A binder at this site faced a mixed chemical problem: it had to cover a patch of aromatic and aliphatic side chains while accommodating the polar backbone and charged residues around it. The target was an ATP-dependent nuclease from Pseudomonas, possibly just one domain of it, and the binder was a 66-residue minibinder.

Target sequence: MKIRKLKIKNFRGVRKLEWSLPKARIFCPIGKGDSSKSTILDAIRYAFHPQWNLTLSDSDFYQCKIDDSISIEVTIGDLVDDFCSLNKYGYYLRGWDRDALELTDEPDDHLENVLTIRFTVEKDLEPKWVVVCDRSPEGIPFEQADRNTVSVGLIVA

Starting binder: PEYPSSEEVEYILMILIAQFIDEYIKKHPDEEIKPKWSIDDNGNQYLTINGTTYKIDPDNLTIVEA

In silico complex, binder last:
């Protein structure tokens, strides 16, 4: 599985970042320890944290403003077939144009199937992981086992 | 020791680019950041942030203004 797009809001020093990655071979260094000083790489780690007990503090919010919710959206492609099942996340599939680096909310036979994971932390400091699309912005829970699957699938061995 | 694989090279490049963007953000607080990592037809790699284009040198692991 590969990262196609990253959006970060109100996380540490990052007020707003929107980063569309090239179509080829973008690997996430989630499992490597030498990247621990990067806010961007930490954002990706948090979006796929395999444990529900991730601890956040006021210092993780932009300018320590806990009323401005943390939002990290990661759009993943090269999906495992299980994620595309209607029994799981199939209703949330979106389309990724690899040439234009553009996200569309509907899947298409000419576009790569992708899913968007939203990690949020509000002033109660409780992290939430959901699968979202514009058709259903409330989303559905992104399960812990599936967060672990993405975490392992993003590591290059 | 063996040569790094193309996957290992892309892993190192992701770290390099992410760290460069982190440093850019520290120097340009309150900007909305829409970095664009691109590859031209010759395989040259670039990072564009807010209208400034930087060339990525994967051999020397550097990013410099183009």
């Amino acid at each position: 599985m590969k990262i196609r797009k990253l959006k970060i809001k109100n996380f540490r020093g990052v007020r707003k970042l929107e980063w569309s990655l090239p179509k080829a071979r973008i690997f996430c260094p989630i499992g490597k320890g030498d990247s621990s000083k990067s806010t961007i790489l930490d954002a990706i780690r948090y979006a796929f944290h395999p444990q529900w007990n991730l601890t956040l503090s006021d210092s993780d919010f932009y300018q320590c403003k806990i009323d401005d919710s943390i939002s990290i959206e990661v759009t993943i492609g090269d999906l495992v077939d299980d994620f595309c099942s209607l029994n799981k996340y199939g209703y949330y599939l979106r389309g990724w144009d690899r040439d234009a680096l553009e996200l569309t909310d509907e899947p298409d036979d000419h576009l790569e199937n992708v899913l968007t994971i939203r990690f949020t932390v509000e002033k109660d400091l409780e992290p939430k992981w959901v699968v979202v699309c514009d058709r259903s912005p409330e989303g559905i829970p992104f399960e812990q086992a599936d967060r672990n699957t993405v975490s392992v699938g993003l590591i290059v061995a | 020791p063996e040569y790094p694989s193309s996957e290992e090279v892309e892993y190192i490049l992701m770290i390099l680019i992410a760290q460069f963007i982190d440093e850019y953000i520290k120097k340009h607080p309150d900007e909305e950041i829409k970095p664009k990592w691109s590859i031209d037809d010759n395989g040259n790699q670039y990072l564009t942030i807010n209208g400034t284009t930087y060339k990525i040198d994967p051999d020397n692991l550097t990013i410099v203004e183009a």

In the starting model, the binder's first helix lay across the target's Trp19, Leu21, Ile40 and Leu41, and its first strand ran beside the target strand that begins at Lys16. All structures and outcomes here were computed, and none was measured. Each round edited the running best, initially the starting design, and was compared with it.

## Round 1: Strand position 35

P35N ranked about level with the start and was not kept. The binder's Pro35 had rested against the target's Leu17 and Trp19, but proline has no backbone NH to donate. Asn35 kept the Trp19 contact and formed backbone hydrogen bonds with the target's Glu18 and Ser20, while binder Trp37 also paired with Ser20. The Leu17 contact disappeared, however, and binder Asp22 lost part of its hold on target Thr39 and Ile40, perhaps cancelling the gain.

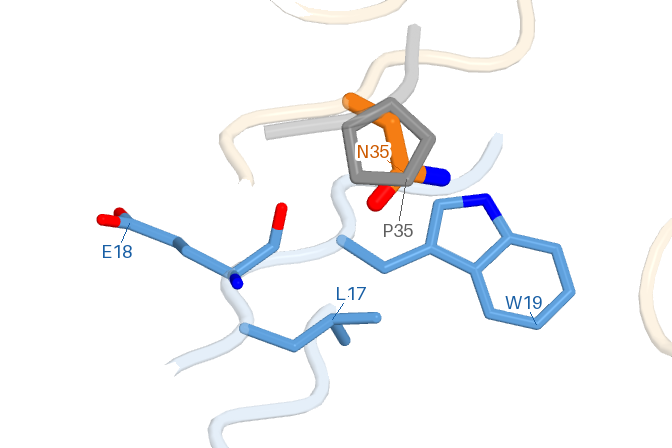
P35N near the target's Leu17, Glu18 and Trp19, with the old side chain in gray, the new one in orange and target residues in blue. Throughout, dashed lines are the polar contacts of just the one model drawn; the discussion ignores those that don't recur across predictions.

## Round 2: Helix position 22

D22N was predicted to diminish binding sharply and was dropped. The binder's Asp22 had hydrogen-bonded to target Ser38 and the backbone of Thr39, where a target helix begins. With Asn, the binder could not be placed reliably. An amide may have suited this spot less well than a carboxylate, though no dependable contacts remained to show why.

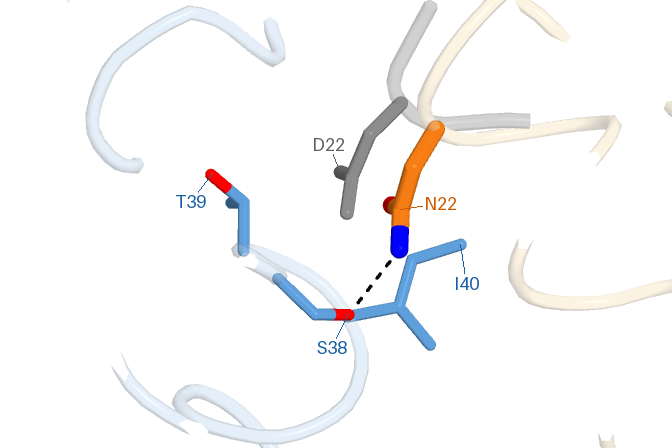
D22N beside the target's Ser38, Thr39 and Ile40.

## Round 3: Positions 21 and 33

I21H with I33V ranked worse, and neither was kept. On the binder helix, Ile21 had nestled against target Trp19 and Ile40; on the strand, Ile33 had touched target Leu17 and paired with the backbone of Lys16 and Glu18. The edited complex was too uncertain to read. A polar imidazole in a greasy spot was a plausible culprit, but this round could not separate the edits.

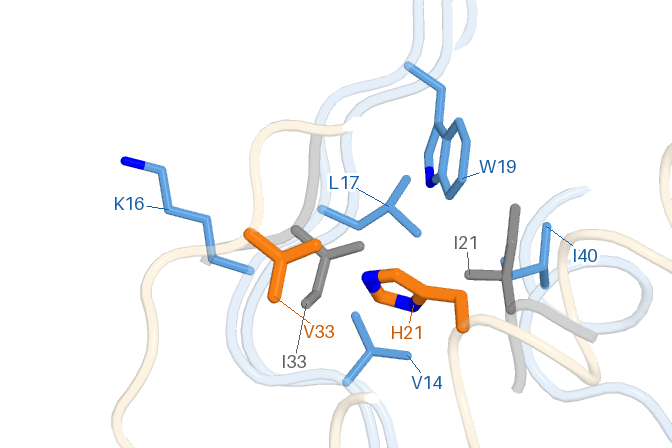
I21H and I33V among the target's Lys16, Leu17, Trp19 and Ile40.

## Round 4: Positions 11, 22 and 32

Together, Y11N, D22S and E32S were expected to hurt and were discarded. They removed the binder's Tyr11 ring from target Cys28, Pro29 and Lys32, the Asp22 carboxylate from target Ser38, and the Glu32 salt bridge to target Lys16. No trustworthy binding mode emerged, and the blame could not be divided.

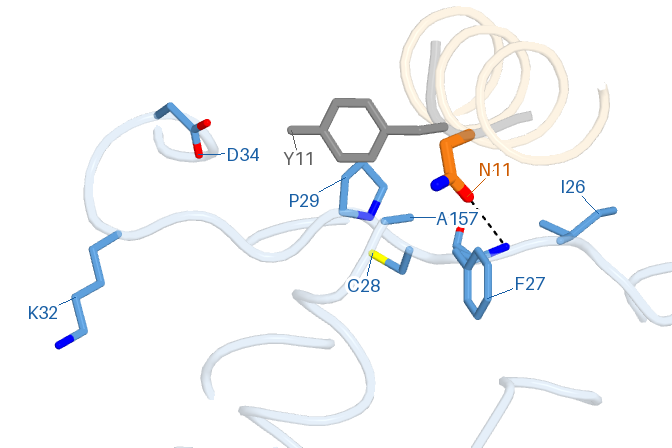
Y11N near the target's Phe27, Cys28, Pro29 and Lys32.

## Round 5: Helix position 10

E10D left predicted binding essentially unchanged, so Glu stayed. The binder's Glu10 had only grazed target Arg25 and Ile26. The shorter Asp contacted Arg25 and Phe27 and formed a salt bridge with Arg25. That pairing brought no net benefit, possibly because water competes well for charges at an interface's edge.

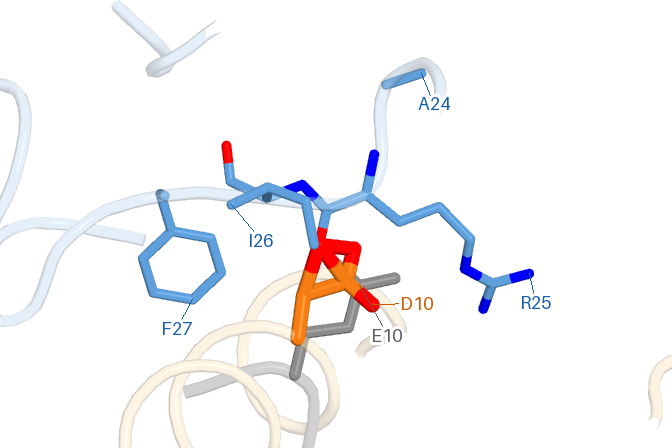
E10D beside the target's Arg25, Ile26 and Phe27.

## Round 6: Positions 7 and 22

E7Q plus D22E ranked about the same and was not adopted. The binder's Glu22 kept the hydrogen bonds of Asp22 and added one to the backbone of target Ile40. Meanwhile, Gln7 merely brushed target Phe27, which Glu7 had leaned on. Binder Ala18 also lost target Leu41, and binder Glu32 came near the like-charged target Glu18. Gains and losses may have balanced.

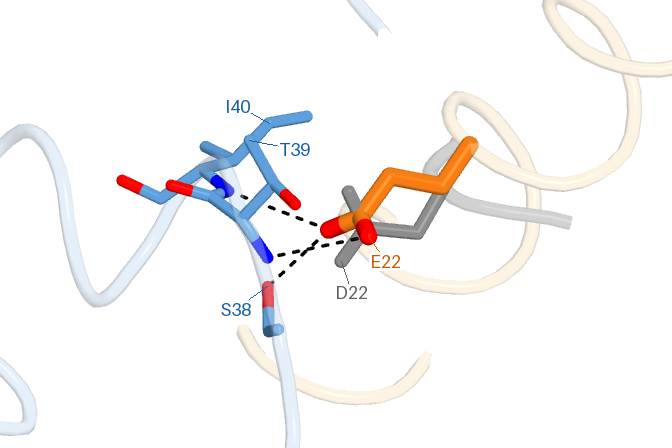
D22E with the target's Ser38, Thr39 and Ile40.

## Round 7: Position 10 again

By the score, E10R was inferior, and it was rejected. It put a positive binder side chain where Glu10 had sat near target Arg25. The resulting placement was unreliable, but charge repulsion would fit both this outcome and the tolerance for Asp.

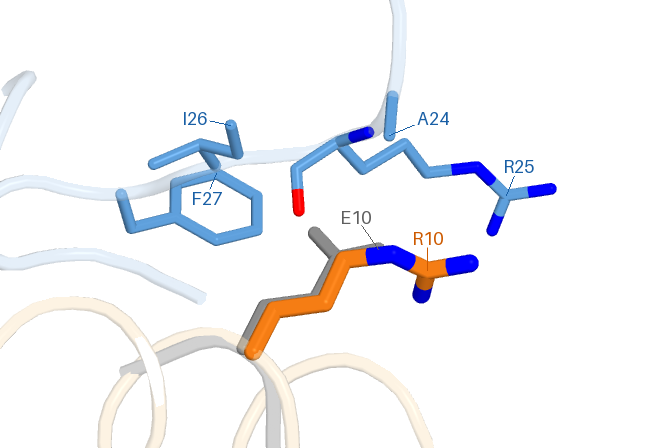
E10R near the target's Arg25, Ile26 and Phe27.

## Round 8: Helix position 15

I15Q was expected neither to help nor to hurt, and Ile remained. The binder's Ile15 had touched target Pro29, whereas Gln15 touched Leu41. Trading one contact for another apparently sufficed, suggesting that this position did not need a strictly hydrophobic side chain.

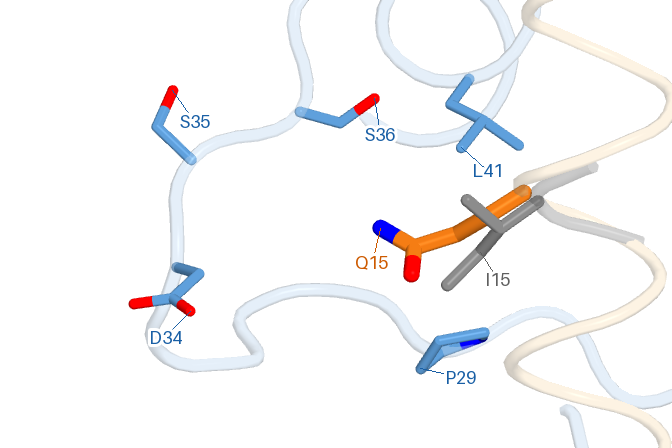
I15Q near the target's Pro29 and Leu41.

## Round 9: Helix position 25

I25Y was expected to reduce affinity and was set aside. The binder's Ile25 had made only glancing contact with target Gly13, Val14 and Leu17. With Tyr, the model settled on no convincing arrangement. The rigid ring may have been too bulky beside that target loop.

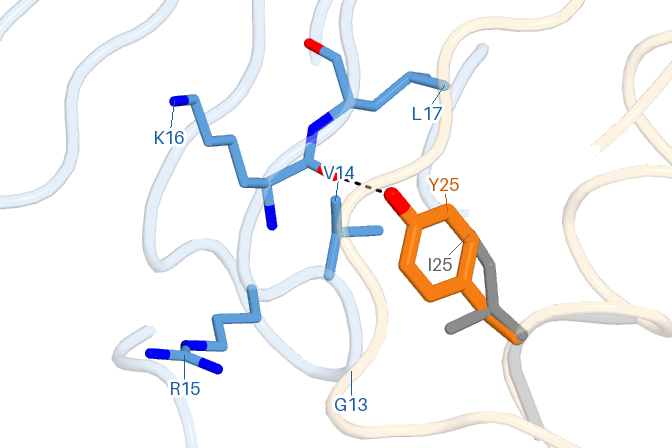
I25Y near the target's Gly13, Val14 and Leu17.

## Round 10: Helix position 14

M14F was predicted to boost binding and became the running best. The binder's Met14 had already sat among target Trp19, Leu21 and Leu41. Phe14 retained all three and also reached Ile44. A broad, rigid ring probably filled this hydrophobic hollow better than flexible methionine, and as a lone edit it earned the credit.

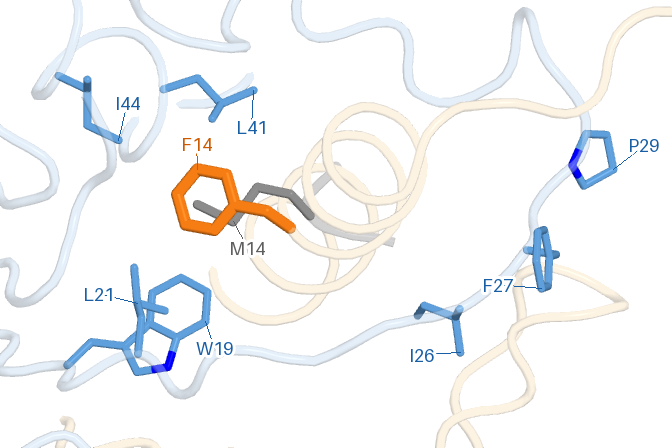
M14F among the target's Trp19, Leu21, Leu41 and Ile44.

## Round 11: Positions 3, 17 and 34

The combination of Y3N, I17L and K34R ranked worse than the Phe14 design and was dropped. Binder position 3 had no persistent target contact either way, and the new Leu17 touched target Trp19 just as Ile17 had. Binder Arg34 turned a faint contact with target Glu18 into a salt bridge but also approached the positive Lys16. That repulsion might have contributed, though the contacts did not settle the cause.

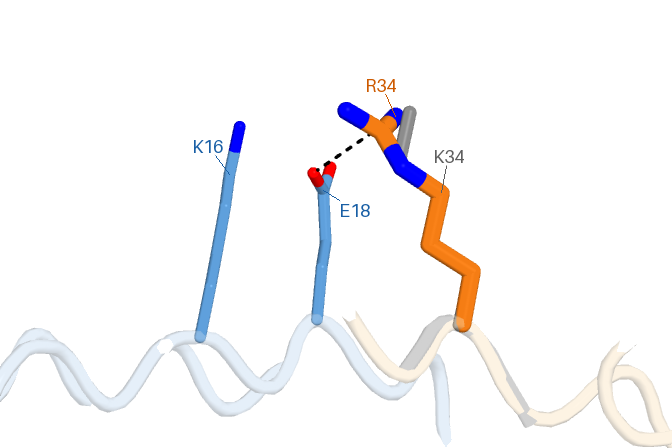
K34R near the target's Lys16 and Glu18.

## Round 12: Positions 2, 7 and 25

E2K, E7L and I25M were jointly predicted to diminish binding, so none was retained. Binder position 2 stayed clear of the target. Leu7 touched target Phe27 where Glu7 had by then touched Ile155, and Met25 added target Ile40 to the Val14 contact of Ile25. These contacts did not explain the decline.

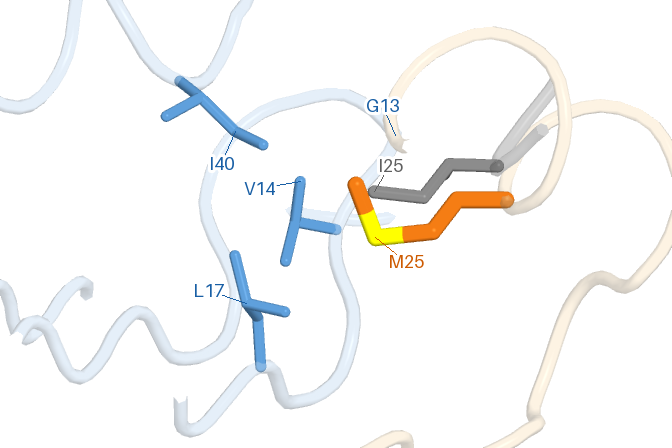
I25M near the target's Val14, Leu17 and Ile40.

## Round 13: Positions 11 and 18

Y11R with A18V was superior by the score, and both were carried forward. The binder's Val18 kept Ala18's contacts with target Ile40 and Leu41 and added Trp19. Arg11 touched target Cys28, giving up Tyr11's contact with Ile155 and hydrogen bond to the Ala157 backbone. Elsewhere, binder Phe14 lost target Leu41, Asp22 lost Thr39, and Pro35 lost Leu17. Fuller hydrophobic packing by valine was a reasonable explanation for the gain, but neither edit was tested alone.

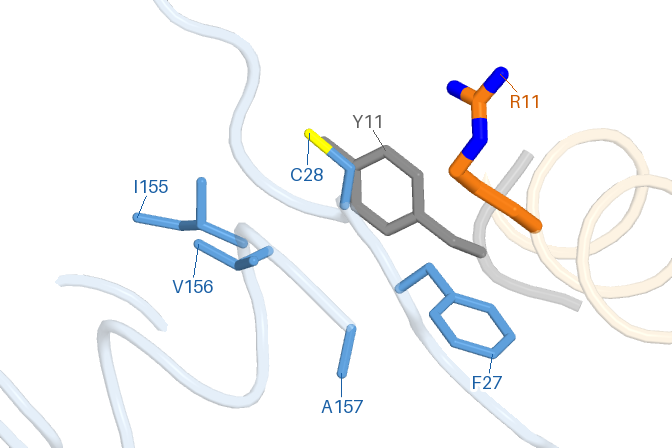
Y11R near the target's Cys28, Ile155 and Ala157.

## Round 14: Positions 28, 32 and 35

H28N, E32D and P35A together were expected to enhance affinity, and the trio entered the running best. Binder position 28 had no lasting target contact before or after. Asp32 still touched target Lys16 but shifted its salt bridge to Arg15. Ala35 kept proline's contact with target Trp19 and added backbone hydrogen bonds to Glu18 and Ser20. Binder Trp37 paired with Ser20 too, and Lys36 reached target Leu101.

Removing proline evidently let the strands pair further. Yet Asn35 had done the same without a net gain, so the improvement could not be assigned to that pairing alone.

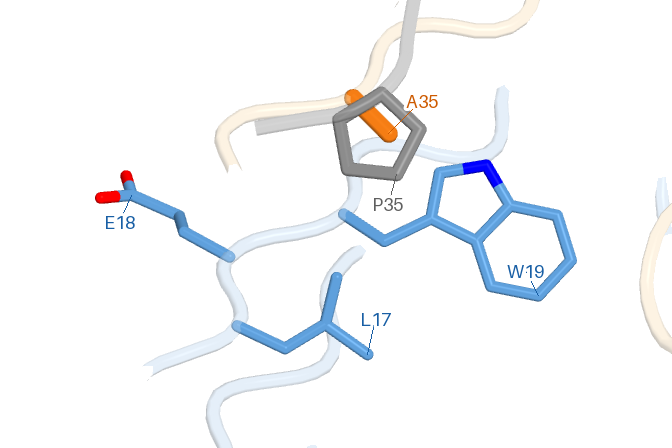
P35A beside the target's Leu17, Glu18 and Trp19.

## Round 15: Position 22 revisited

D22H made no clear difference to the ranking and was not kept. Like Asp22, the binder's His22 hydrogen-bonded to target Ser38. It also touched Thr39 and bonded to the Ile40 backbone, while binder Asp30 lost its hydrogen bond to target Tyr62. A negative charge therefore seemed dispensable in this design, and charge alone was an incomplete explanation for the earlier Asn result.

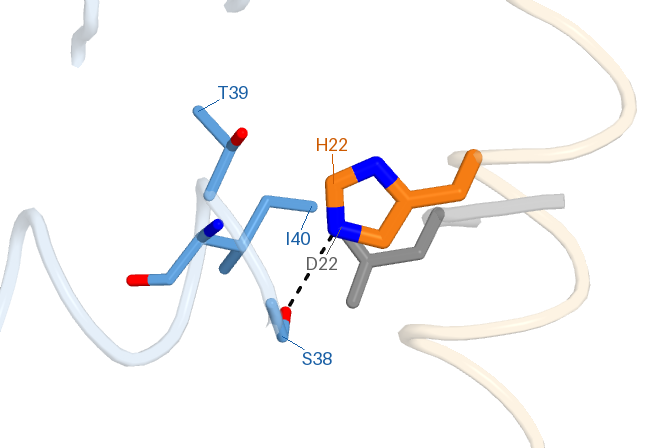
D22H beside the target's Ser38, Thr39 and Ile40.

## Round 16: Strand position 33

On its own, I33V was neutral by the score, and Ile stayed. The binder's Val33 preserved the backbone bonds to target Lys16 and Glu18 and the contact with Leu17, as suits another β-branched residue. This pointed to I21H as the likelier problem in round 3, although the surrounding design had since changed.

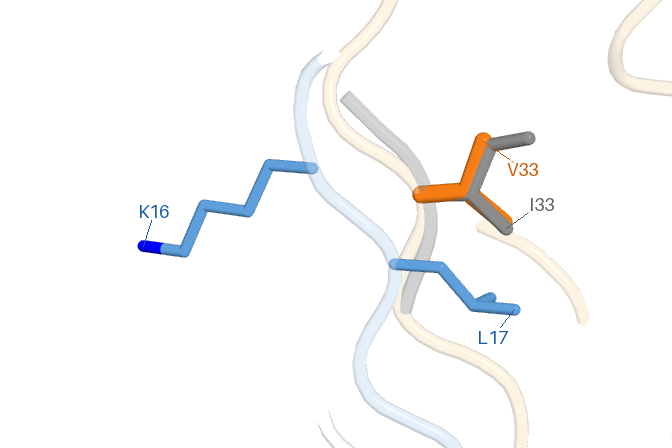
I33V beside the target's Lys16 and Leu17.

## Round 17: Another edit at 22

D22E, this time alone, ranked better and became the running best. The binder's Glu22 kept Asp22's hydrogen bond to target Ser38 and gained bonds to the backbone of Thr39 and Ile40, though binder Ile25 lost target Val14. The extra methylene probably let the carboxylate reach the free NH groups at the start of the target helix. In round 6, the accompanying E7Q or the different background may have masked this benefit.

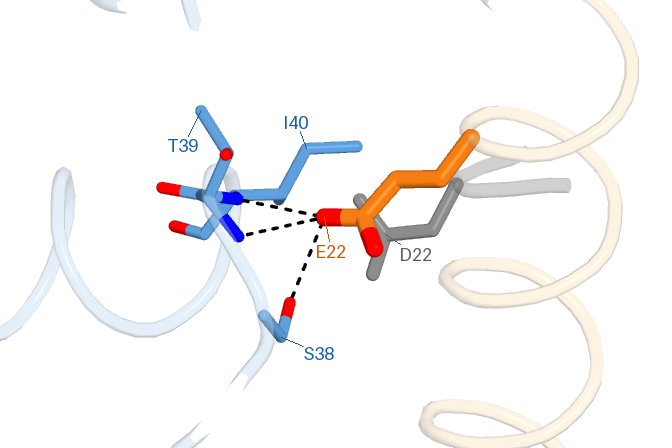
D22E next to the target's Ser38, Thr39 and Ile40.

## Round 18: Positions 30, 33 and 36

D30E, I33V and K36R left expected affinity about where it was and were not adopted. Binder positions 30 and 33 kept their backbone bonds to the target, at Arg15 and at Lys16 and Glu18 respectively, as conservative side-chain changes often allow. Arg36 still touched target Leu101 and added a hydrogen bond to the Ala100 backbone, with no evident net reward.

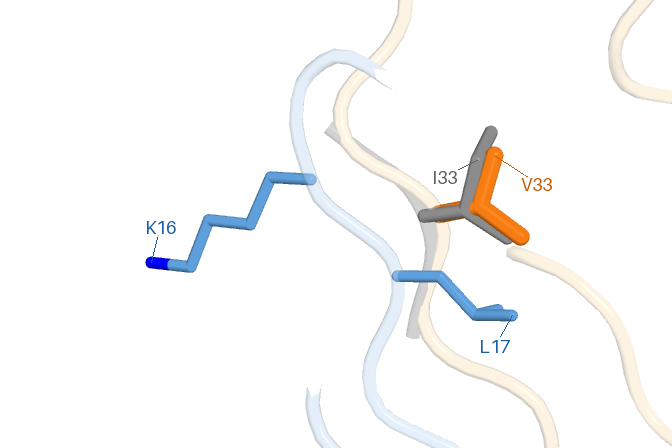
I33V shown with the target's Lys16 and Leu17.

## Round 19: Positions 7, 29 and 34

E7R, P29M and K34R ranked level with the running best, which stayed in place. The binder's Arg7 lay more firmly against target Phe27 than Glu7 had, and Arg34 formed a salt bridge with target Glu18. Met29, however, lost the hydrogen bond between Pro29's backbone and target Tyr62. These peripheral changes may have offset one another.

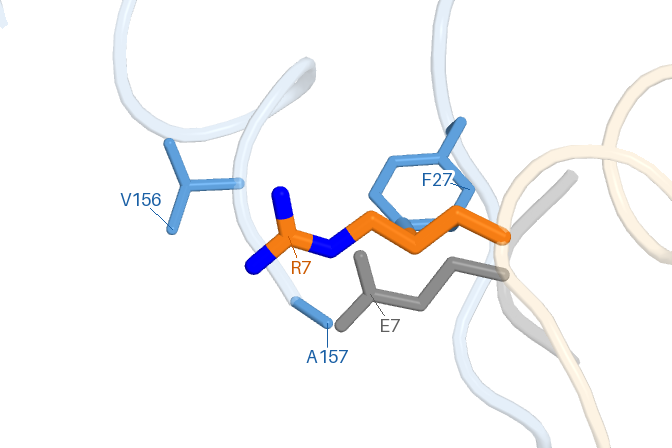
E7R near the target's Phe27, Val156 and Ala157.

## What the target wanted

The best design came from round 17 and carried Y11R, M14F, A18V, D22E, H28N, E32D and P35A. It ranked far better than the start, with a confidently predicted interface.

Final binder: PEYPSSEEVERILFILIVQFIEEYIKKNPDEDIKAKWSIDDNGNQYLTINGTTYKIDPDNLTIVEA

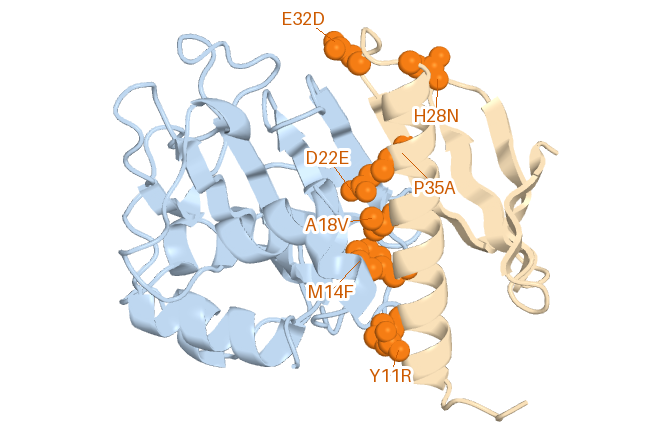
The whole final complex, with the target in pale blue, the binder in pale orange and side chains that differ from the start as orange spheres.

The predictions favored a hydrophobic helix face over the target's Trp19, Leu21, Ile40 and Leu41, with Phe at binder position 14 and aliphatic residues at 17, 18 and 21. At binder position 22, they favored Glu, which reached target Ser38 and the backbone of Thr39 and Ile40. These choices at 14 and 22 were the best supported, since each won as a single edit.

The favored binder strand paired with target Lys16, Glu18 and Ser20 through positions 33, 35 and 37. It had Ile or Val at 33, Ala in place of proline at 35, and Trp at 37 against target Leu21, Pro22 and Ile26. Acidic residues at binder positions 10 and 32 suited the target's Arg25 and Arg15, although extra salt bridges at the rim brought no clear gain.

On the binder, the predictions argued against Asn at 22, Arg at 10, Tyr at 25 and, less certainly, His at 21.